The target is adenylate kinase from a Chloroflexota bacterium.

Target sequence: MTYAGHRLSTPPGRRRILLLVGPVGSGKGTQAEALSRQLGLQHLASGELFRRALREGTQLGERARSYMEHGDLVPDEITIEMFMAELARPEAAAGAILDGFPRTVAQAEALDATVAERGERIEKVISLEVPTEELVARAAGRRVCPTCGTPYHVSSDPPRVAGICDNDGTSLVQRDDDRPEVVRARLAKQVPPMLEVLAHYERAGIVAHIDGRGPAEQVTEAILRALTADVSAA

Starting minibinder sequence: SEDEEERRDFEPISEWLLRVFQRHLDEARRRGRGSRRDQAAIARRFLRVLENVYQLFNADSDIAFEEYQEIKRVLERYIQ

Predicted complex (target, then binder):
Amino acid sequence: MTYAGHRLSTPPGRRRILLLVGPVGSGKGTQAEALSRQLGLQHLASGELFRRALREGTQLGERARSYMEHGDLVPDEITIEMFMAELARPEAAAGAILDGFPRTVAQAEALDATVAERGERIEKVISLEVPTEELVARAAGRRVCPTCGTPYHVSSDPPRVAGICDNDGTSLVQRDDDRPEVVRARLAKQVPPMLEVLAHYERAGIVAHIDGRGPAEQVTEAILRALTADVSAA
Amino acid sequence: SEDEEERRDFEPISEWLLRVFQRHLDEARRRGRGSRRDQAAIARRFLRVLENVYQLFNADSDIAFEEYQEIKRVLERYIQ
């Protein structure tokens, strides 16, 4: 898509802004990294942006800190400004994959407006879809070494000796958050607002519904196909 | 400086939230606004803050869901 009005030539490449949406256990982090490498996009995660801004004491970080220290909600404007600041950096010349934001329809509307004011748009919203019981099973099979932090999975990435860290022999533990009943509670909280955000973008026709089951490489391929199919589909 | 470096390290969100909540309770008490109704109003405010902060950080697992639930239970005791 070309911005109307006054361009003498088409610049090389166009900045891409993608949203990645998926609940706990969907493989979102794995896919964000793969897409970032393959498309040359910056992976921008809301939590990481906030932690970095607070740690570095940027103007946005100090504003967010002030709200938090006064017991006030951090306005969505601050979160959006953090994303826009990252998008303005040379590292994001090809664009970015936004992760963890928006999480509400109000946030989505504010993001859309800010991006549009800059003459840009959200190109695609990638929804990683995995059945609830599989999400629960994925989380419940996680194990971690409390000594070195190395993660394992009882079926997909097991240690050499069941229940024992490969690095140091420490007994592996299941985090409380990974117990099936806790994962179900996390999903019950996370999914309804996520679906509302997806419905918002579905009305614009830019949601790609991706089957998140199966090997990570196959999921990545499905996403890439969806990103290249939207113009010339027969 | 050492002070700037220490201030740049953000304490765990769960510890920070409870500390700020306690500070607000203490300030209200000092101003003569420490009734059960006043404490409940502060706790309701901080439940909204908890939800806001948890949403900002949960994708990166800075607040475990168990910690979120424990903080929520602590705040809810002031509302009953």

All structures and binding outcomes described here are computed predictions, and none has been measured in an experiment.

## Trial 1: Position 46

Serine in place of Phe46, in the binder's second helix, scores below the starting design, which remains the parent sequence. The phenylalanine rests against target Gly71, whereas serine finds no steady partner, and binder Arg23 also loses its salt bridge to target Glu69. A large ring probably covers the exposed backbone at a glycine better than a small polar group can.

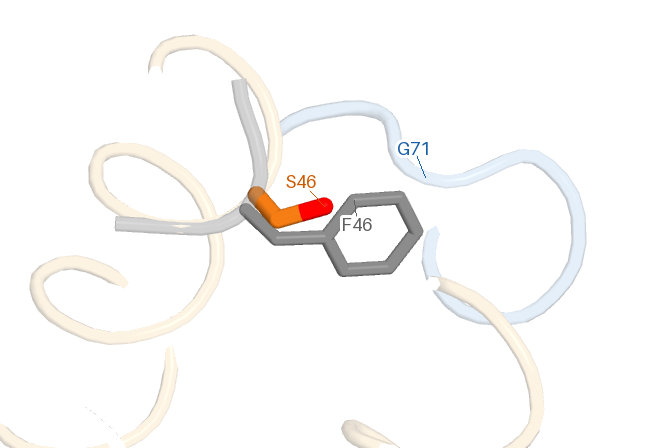
Serine in place of Phe46 near target Gly71, with the old side chain gray, the new one orange and target residues blue. Throughout, dashed lines are the polar contacts of just the one model drawn; some don't hold up in repeat predictions, and the text doesn't count them.

## Trial 2: Position 57

Arginine in place of Phe57, in helix 2, is predicted to be severely damaging. The ring lies against target Gly47, Phe50 and Arg51, but the variant cannot be placed on the target reliably. A likely cause is the introduction of positive charge beside a nonpolar ring and another arginine.

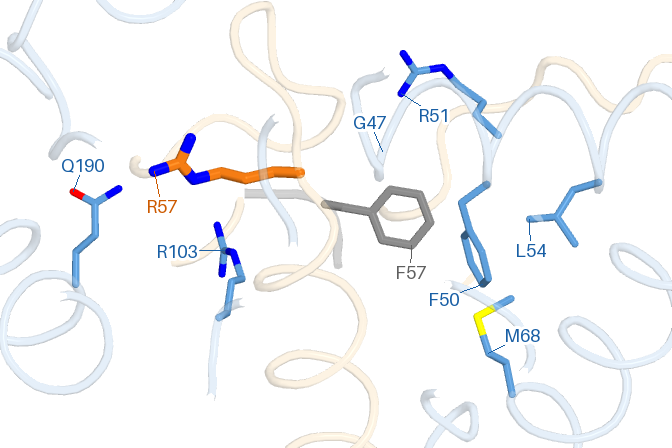
Arginine in place of Phe57, with target residues including Gly47, Phe50 and Arg51.

## Trial 3: Positions 54 and 56

With glutamine in place of Tyr54 and asparagine in place of Leu56, both in helix 2, predicted binding is essentially unchanged, and the parent sequence stands. The binder shifts, and position 54 trades contact with target Lys189 for a backbone hydrogen bond to target Arg103. Asn56 still touches target Phe50 and adds a hydrogen bond to target Thr79. Gains and losses may cancel.

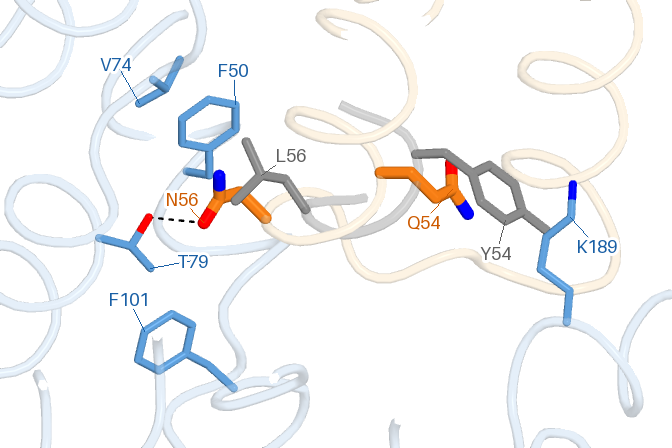
Glutamine in place of Tyr54 and asparagine in place of Leu56, near target Phe50, Thr79 and Lys189.

## Trial 4: Positions 45 and 49

Alanine in place of Arg45, together with leucine in place of Val49, scores far below the parent sequence. In helix 2, Arg45 hydrogen-bonds to the backbone of target His70, and Val49 fits against target Gly71 and Asp72. The variant has no dependable binding position. The missing hydrogen bond, crowding by leucine, or both could be responsible.

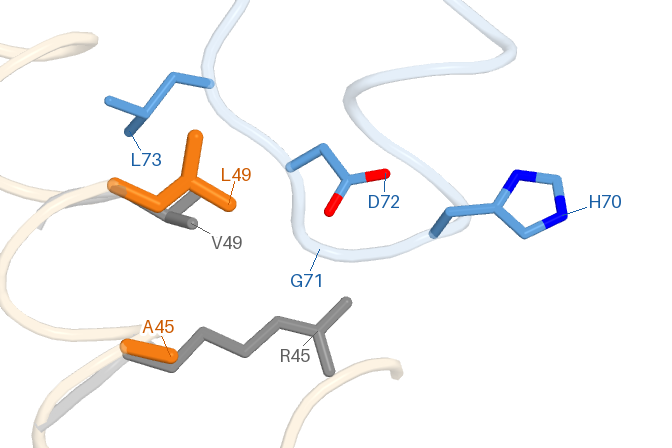
Alanine in place of Arg45 and leucine in place of Val49, overlaid on the parent's pose beside target His70 through Leu73.

## Trial 5: Positions 16 and 20

With arginine in place of Trp16 and lysine in place of Val20, predicted binding is greatly reduced. Both original helix 1 residues touch target Glu69, and the tryptophan also covers target Met68. Positive charges might seem suited to a glutamate, yet no convincing complex emerges, which suggests that nonpolar packing matters more here.

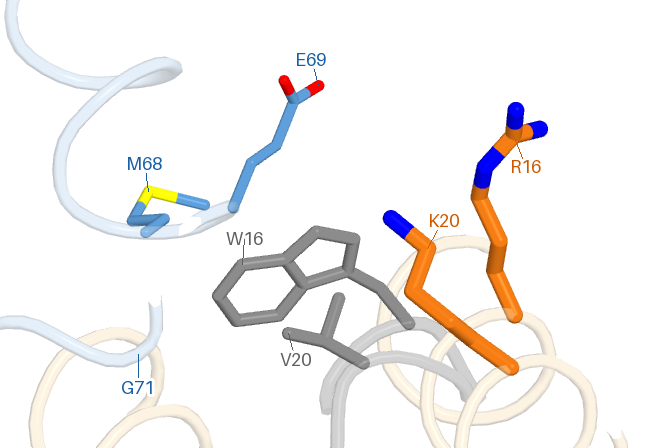
Arginine in place of Trp16 and lysine in place of Val20, near target Met68 and Glu69.

## Trial 6: Position 65

Glutamate in place of Phe65, in helix 3, is predicted to be tolerated, but is not carried forward. In a shifted pose, it keeps contact with target Val182 and Arg186 and forms a salt bridge with the latter. It also sits near target Asp177, whose negative charge may offset the attraction.

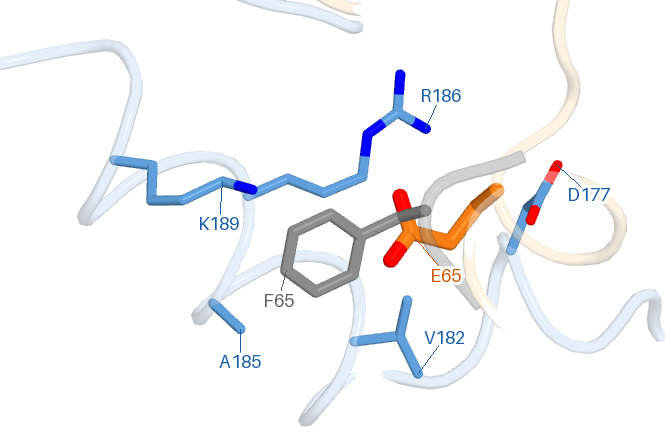
Glutamate in place of Phe65, near target Asp177, Val182 and Arg186.

## Trial 7: Positions 8 and 52

The pairing of glutamine in place of Arg8 with isoleucine in place of Asn52 is predicted to be highly damaging. Arg8, in helix 1, has no lasting target contact, while Asn52, in helix 2, touches target Leu73 and hydrogen-bonds to the backbone of target Val74. The variant's placement is uncertain. Isoleucine's side chain cannot make that bond, so it is the likelier culprit, although neither edit is tested alone.

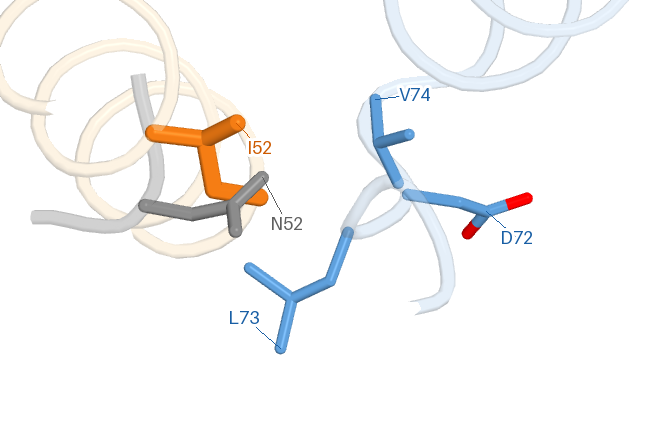
Isoleucine in place of Asn52, beside target Asp72, Leu73 and Val74.

## Trial 8: Position 52

Glutamine in place of Asn52 scores above the parent sequence and is carried forward. It preserves the contact with target Leu73 and the hydrogen bond to target Val74, and now also packs against that valine. Nearby, binder Gln55 gains a hydrogen bond to target Gln107. The extra methylene group appears to improve the fit while retaining the amide.

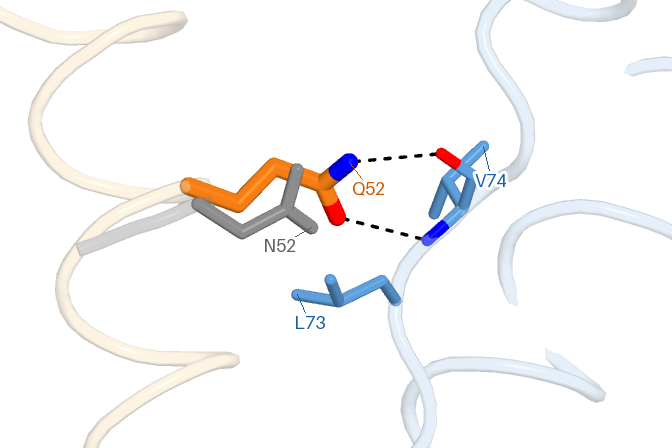
Glutamine in place of Asn52, beside target Leu73 and Val74.

## Trial 9: Position 45

Tyrosine in place of Arg45 scores far below the new parent sequence. Here the arginine bonds to the backbone of target His70 and forms a salt bridge with target Asp72. Tyrosine instead lies against target Gly71 and Asp72 and bonds to the backbone of target Leu73, while binder Val49 loses touch with Asp72. The new contacts apparently cannot make up for the old ones.

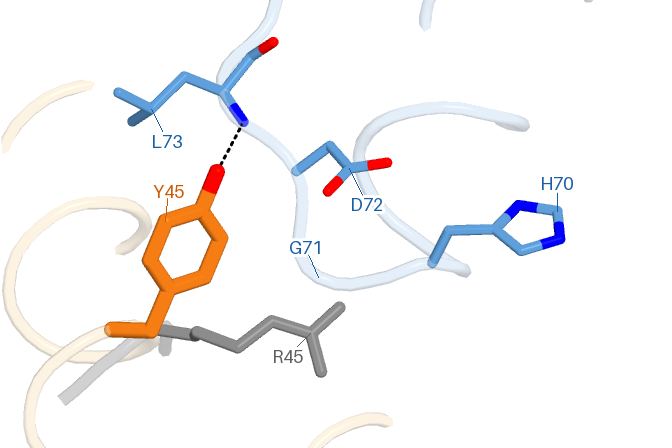
Tyrosine in place of Arg45, beside target His70 through Leu73.

## Trial 10: Positions 12 and 56

With glutamate in place of Pro12 and glutamine in place of Leu56, predicted binding is greatly improved, and both edits enter the parent sequence. Gln56 keeps contact with target Phe50 and hydrogen-bonds to target Thr79. The binder shifts, and its Glu5 gains a salt bridge to target Arg55.

Position 12 has no steady target contact before or after, but removing a proline may make helix 1 more regular. Asn56 also reaches Thr79 in trial 3 without a net gain, so that bond alone is a doubtful explanation, and the credit cannot be assigned to either edit.

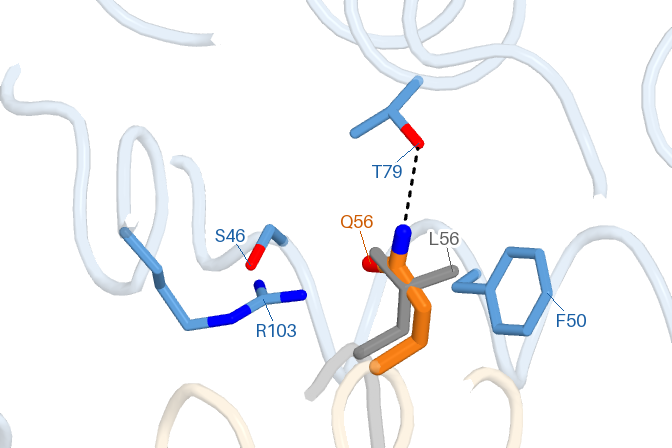
Glutamine in place of Leu56, among target Ser46, Phe50, Thr79 and Arg103.

## Trial 11: Positions 6 and 49

Tyrosine in place of Glu6, combined with glutamate in place of Val49, is predicted to be very damaging. In helix 1, Tyr6 still touches target Arg51 but gives up the salt bridge. Glu49 retains contact with target Met68, Gly71 and Asp72, even adding a hydrogen bond to the Asp72 backbone. The cost may come from the lost charge pair or from confining a carboxylate where valine fits.

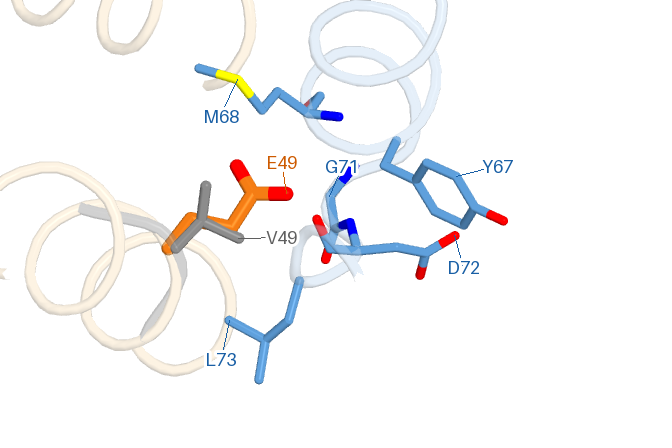
Glutamate in place of Val49, near target Met68, Gly71 and Asp72.

## Trial 12: Positions 60 and 66

Glutamate in place of Asp60 and aspartate in place of Glu66 together score about level with the parent sequence, which is retained. In the loop before helix 3, position 60 keeps its salt bridge to target Arg51. Within that helix, position 66 stays near the similarly charged target Asp176 and Asp177. Both edits preserve charge, which may explain the similar result.

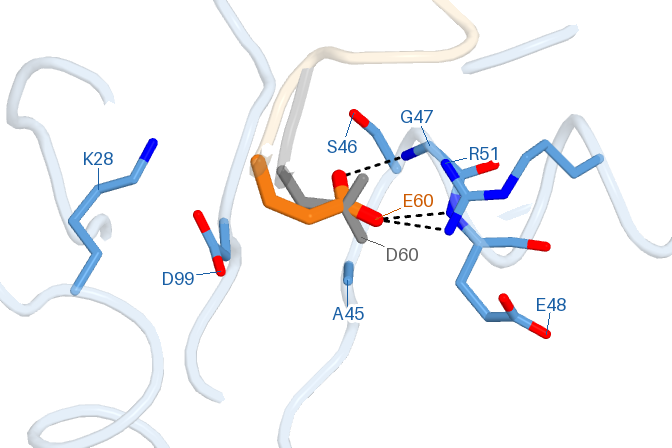
Glutamate in place of Asp60, near target Gly47, Glu48, Arg51 and Asp99.

## Trial 13: Positions 10 and 17

The combination of leucine in place of Phe10 and phenylalanine in place of Leu17 is predicted to be advantageous, and both helix 1 edits are kept. Phe10 has no steady partner in the parent sequence, whereas Leu10 meets target Arg51. Leu17 only grazes target Met68, whereas the larger Phe17 settles against it. Closer nonpolar packing at either site, or both, plausibly accounts for the gain.

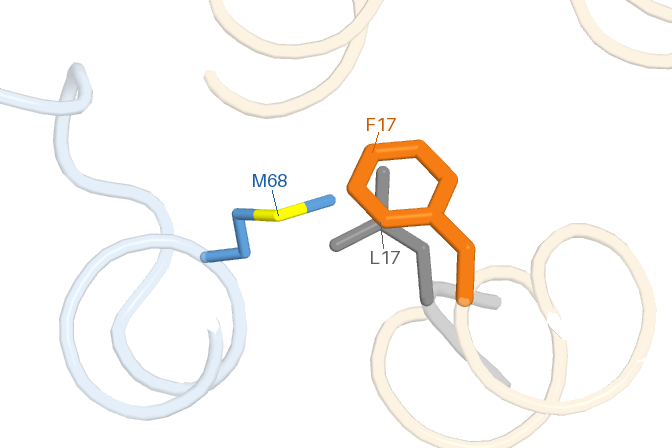
Phenylalanine in place of Leu17, beside target Met68.

## Trial 14: Positions 20 and 57

Alanine in place of Val20 and methionine in place of Phe57 leave predicted binding about unchanged, and neither is adopted. Alanine still reaches target Glu69. Methionine maintains the backbone hydrogen bonds to target Ser46 and Gly47 and the packing against target Phe50 and Thr79. Set beside the arginine of trial 2, this suggests that position 57 needs nonpolar bulk, though not necessarily a ring.

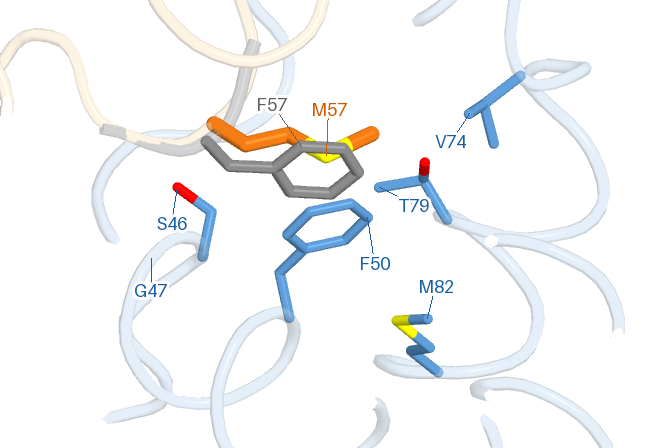
Methionine in place of Phe57, near target Ser46, Gly47, Phe50 and Thr79.

## Trial 15: Position 6

Leucine in place of Glu6 is predicted to be tolerated, and the parent sequence stays as it is. Leucine lies against target Arg51 without the salt bridge, so that charge pair seems dispensable. This points toward Glu49 as the problem in trial 11, although tyrosine at position 6 could carry its own penalty.

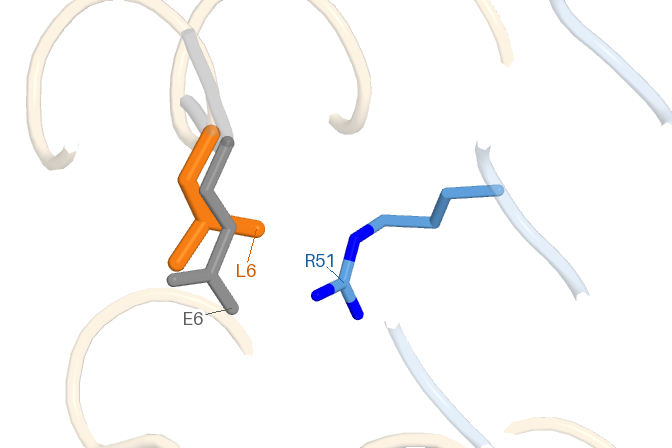
Leucine in place of Glu6, beside target Arg51.

## Trial 16: Positions 20 and 77

With alanine in place of Val20 and glutamate in place of Arg77, the design scores about the same as the parent sequence and does not replace it. Alanine again keeps contact with target Glu69, and position 77, in helix 3, makes no steady target contact with either charge. A smaller nonpolar residue seems sufficient at position 20.

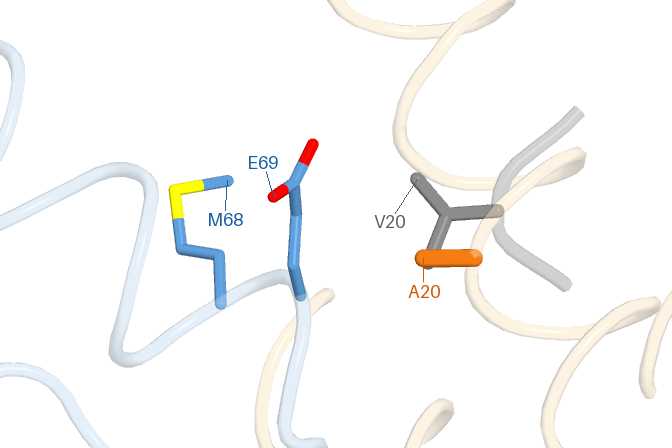
Alanine in place of Val20, near target Met68 and Glu69.

## Trial 17: Positions 9 and 51

With asparagine in place of Asp9 and phenylalanine in place of Glu51, predicted binding is reduced, and both edits are dropped. Asp9, in helix 1, forms salt bridges with target Arg51 and Arg55, while asparagine merely touches Arg55. Glu51, in helix 2, pairs with target Lys189, which phenylalanine scarcely reaches. Lost charge pairing is the probable cause, but the two sites cannot be separated.

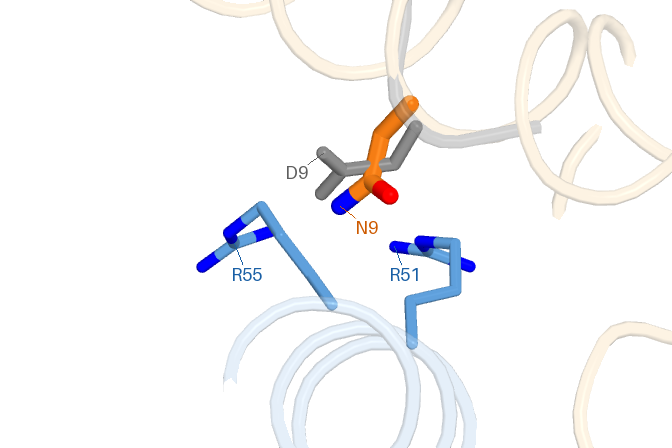
Asparagine in place of Asp9, beside target Arg51 and Arg55.

## What the target favors

The best design is that of trial 13, which scores far above the start and has a confidently predicted interface. It carries Leu10, Glu12, Phe17, Gln52 and Gln56.

Final sequence: SEDEEERRDLEEISEWFLRVFQRHLDEARRRGRGSRRDQAAIARRFLRVLEQVYQQFNADSDIAFEEYQEIKRVLERYIQ

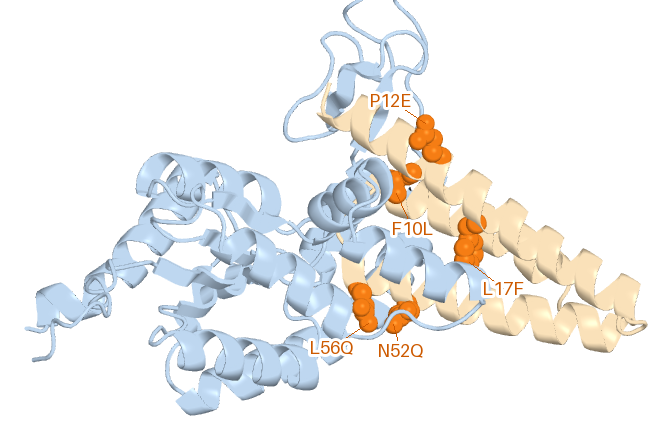
The whole final complex, with the target pale blue, the binder pale orange and the side chains that differ from the start as orange spheres.

The predictions favor a binder that closely covers the target from Met68 to Val74. On the binder, this means large nonpolar residues at 16, 17 and 46, small ones at 20 and 49, arginine at 45, and an amide at 52, preferably glutamine, to bond with the target backbone. Beside target Phe50 and Thr79, binder position 57 accepts phenylalanine or methionine. Glu12 and Gln56 are supported only as a pair, as are Leu10 and Phe17.

Around this core, the predictions favor acidic binder residues facing basic target residues, notably Asp9 toward Arg51 and Arg55, and Glu51 toward Lys189. Binder Asp60 and Asp62 also form salt bridges, though the need for their charge is untested. Binder positions 6 and 65 are more permissive.

The predictions argue against serine at binder position 46, tyrosine at 45 and arginine at 57. Paired edits add less certain warnings against positive charge at 16 and 20, alanine at 45, a larger or charged residue at 49, and loss of the amide at 52.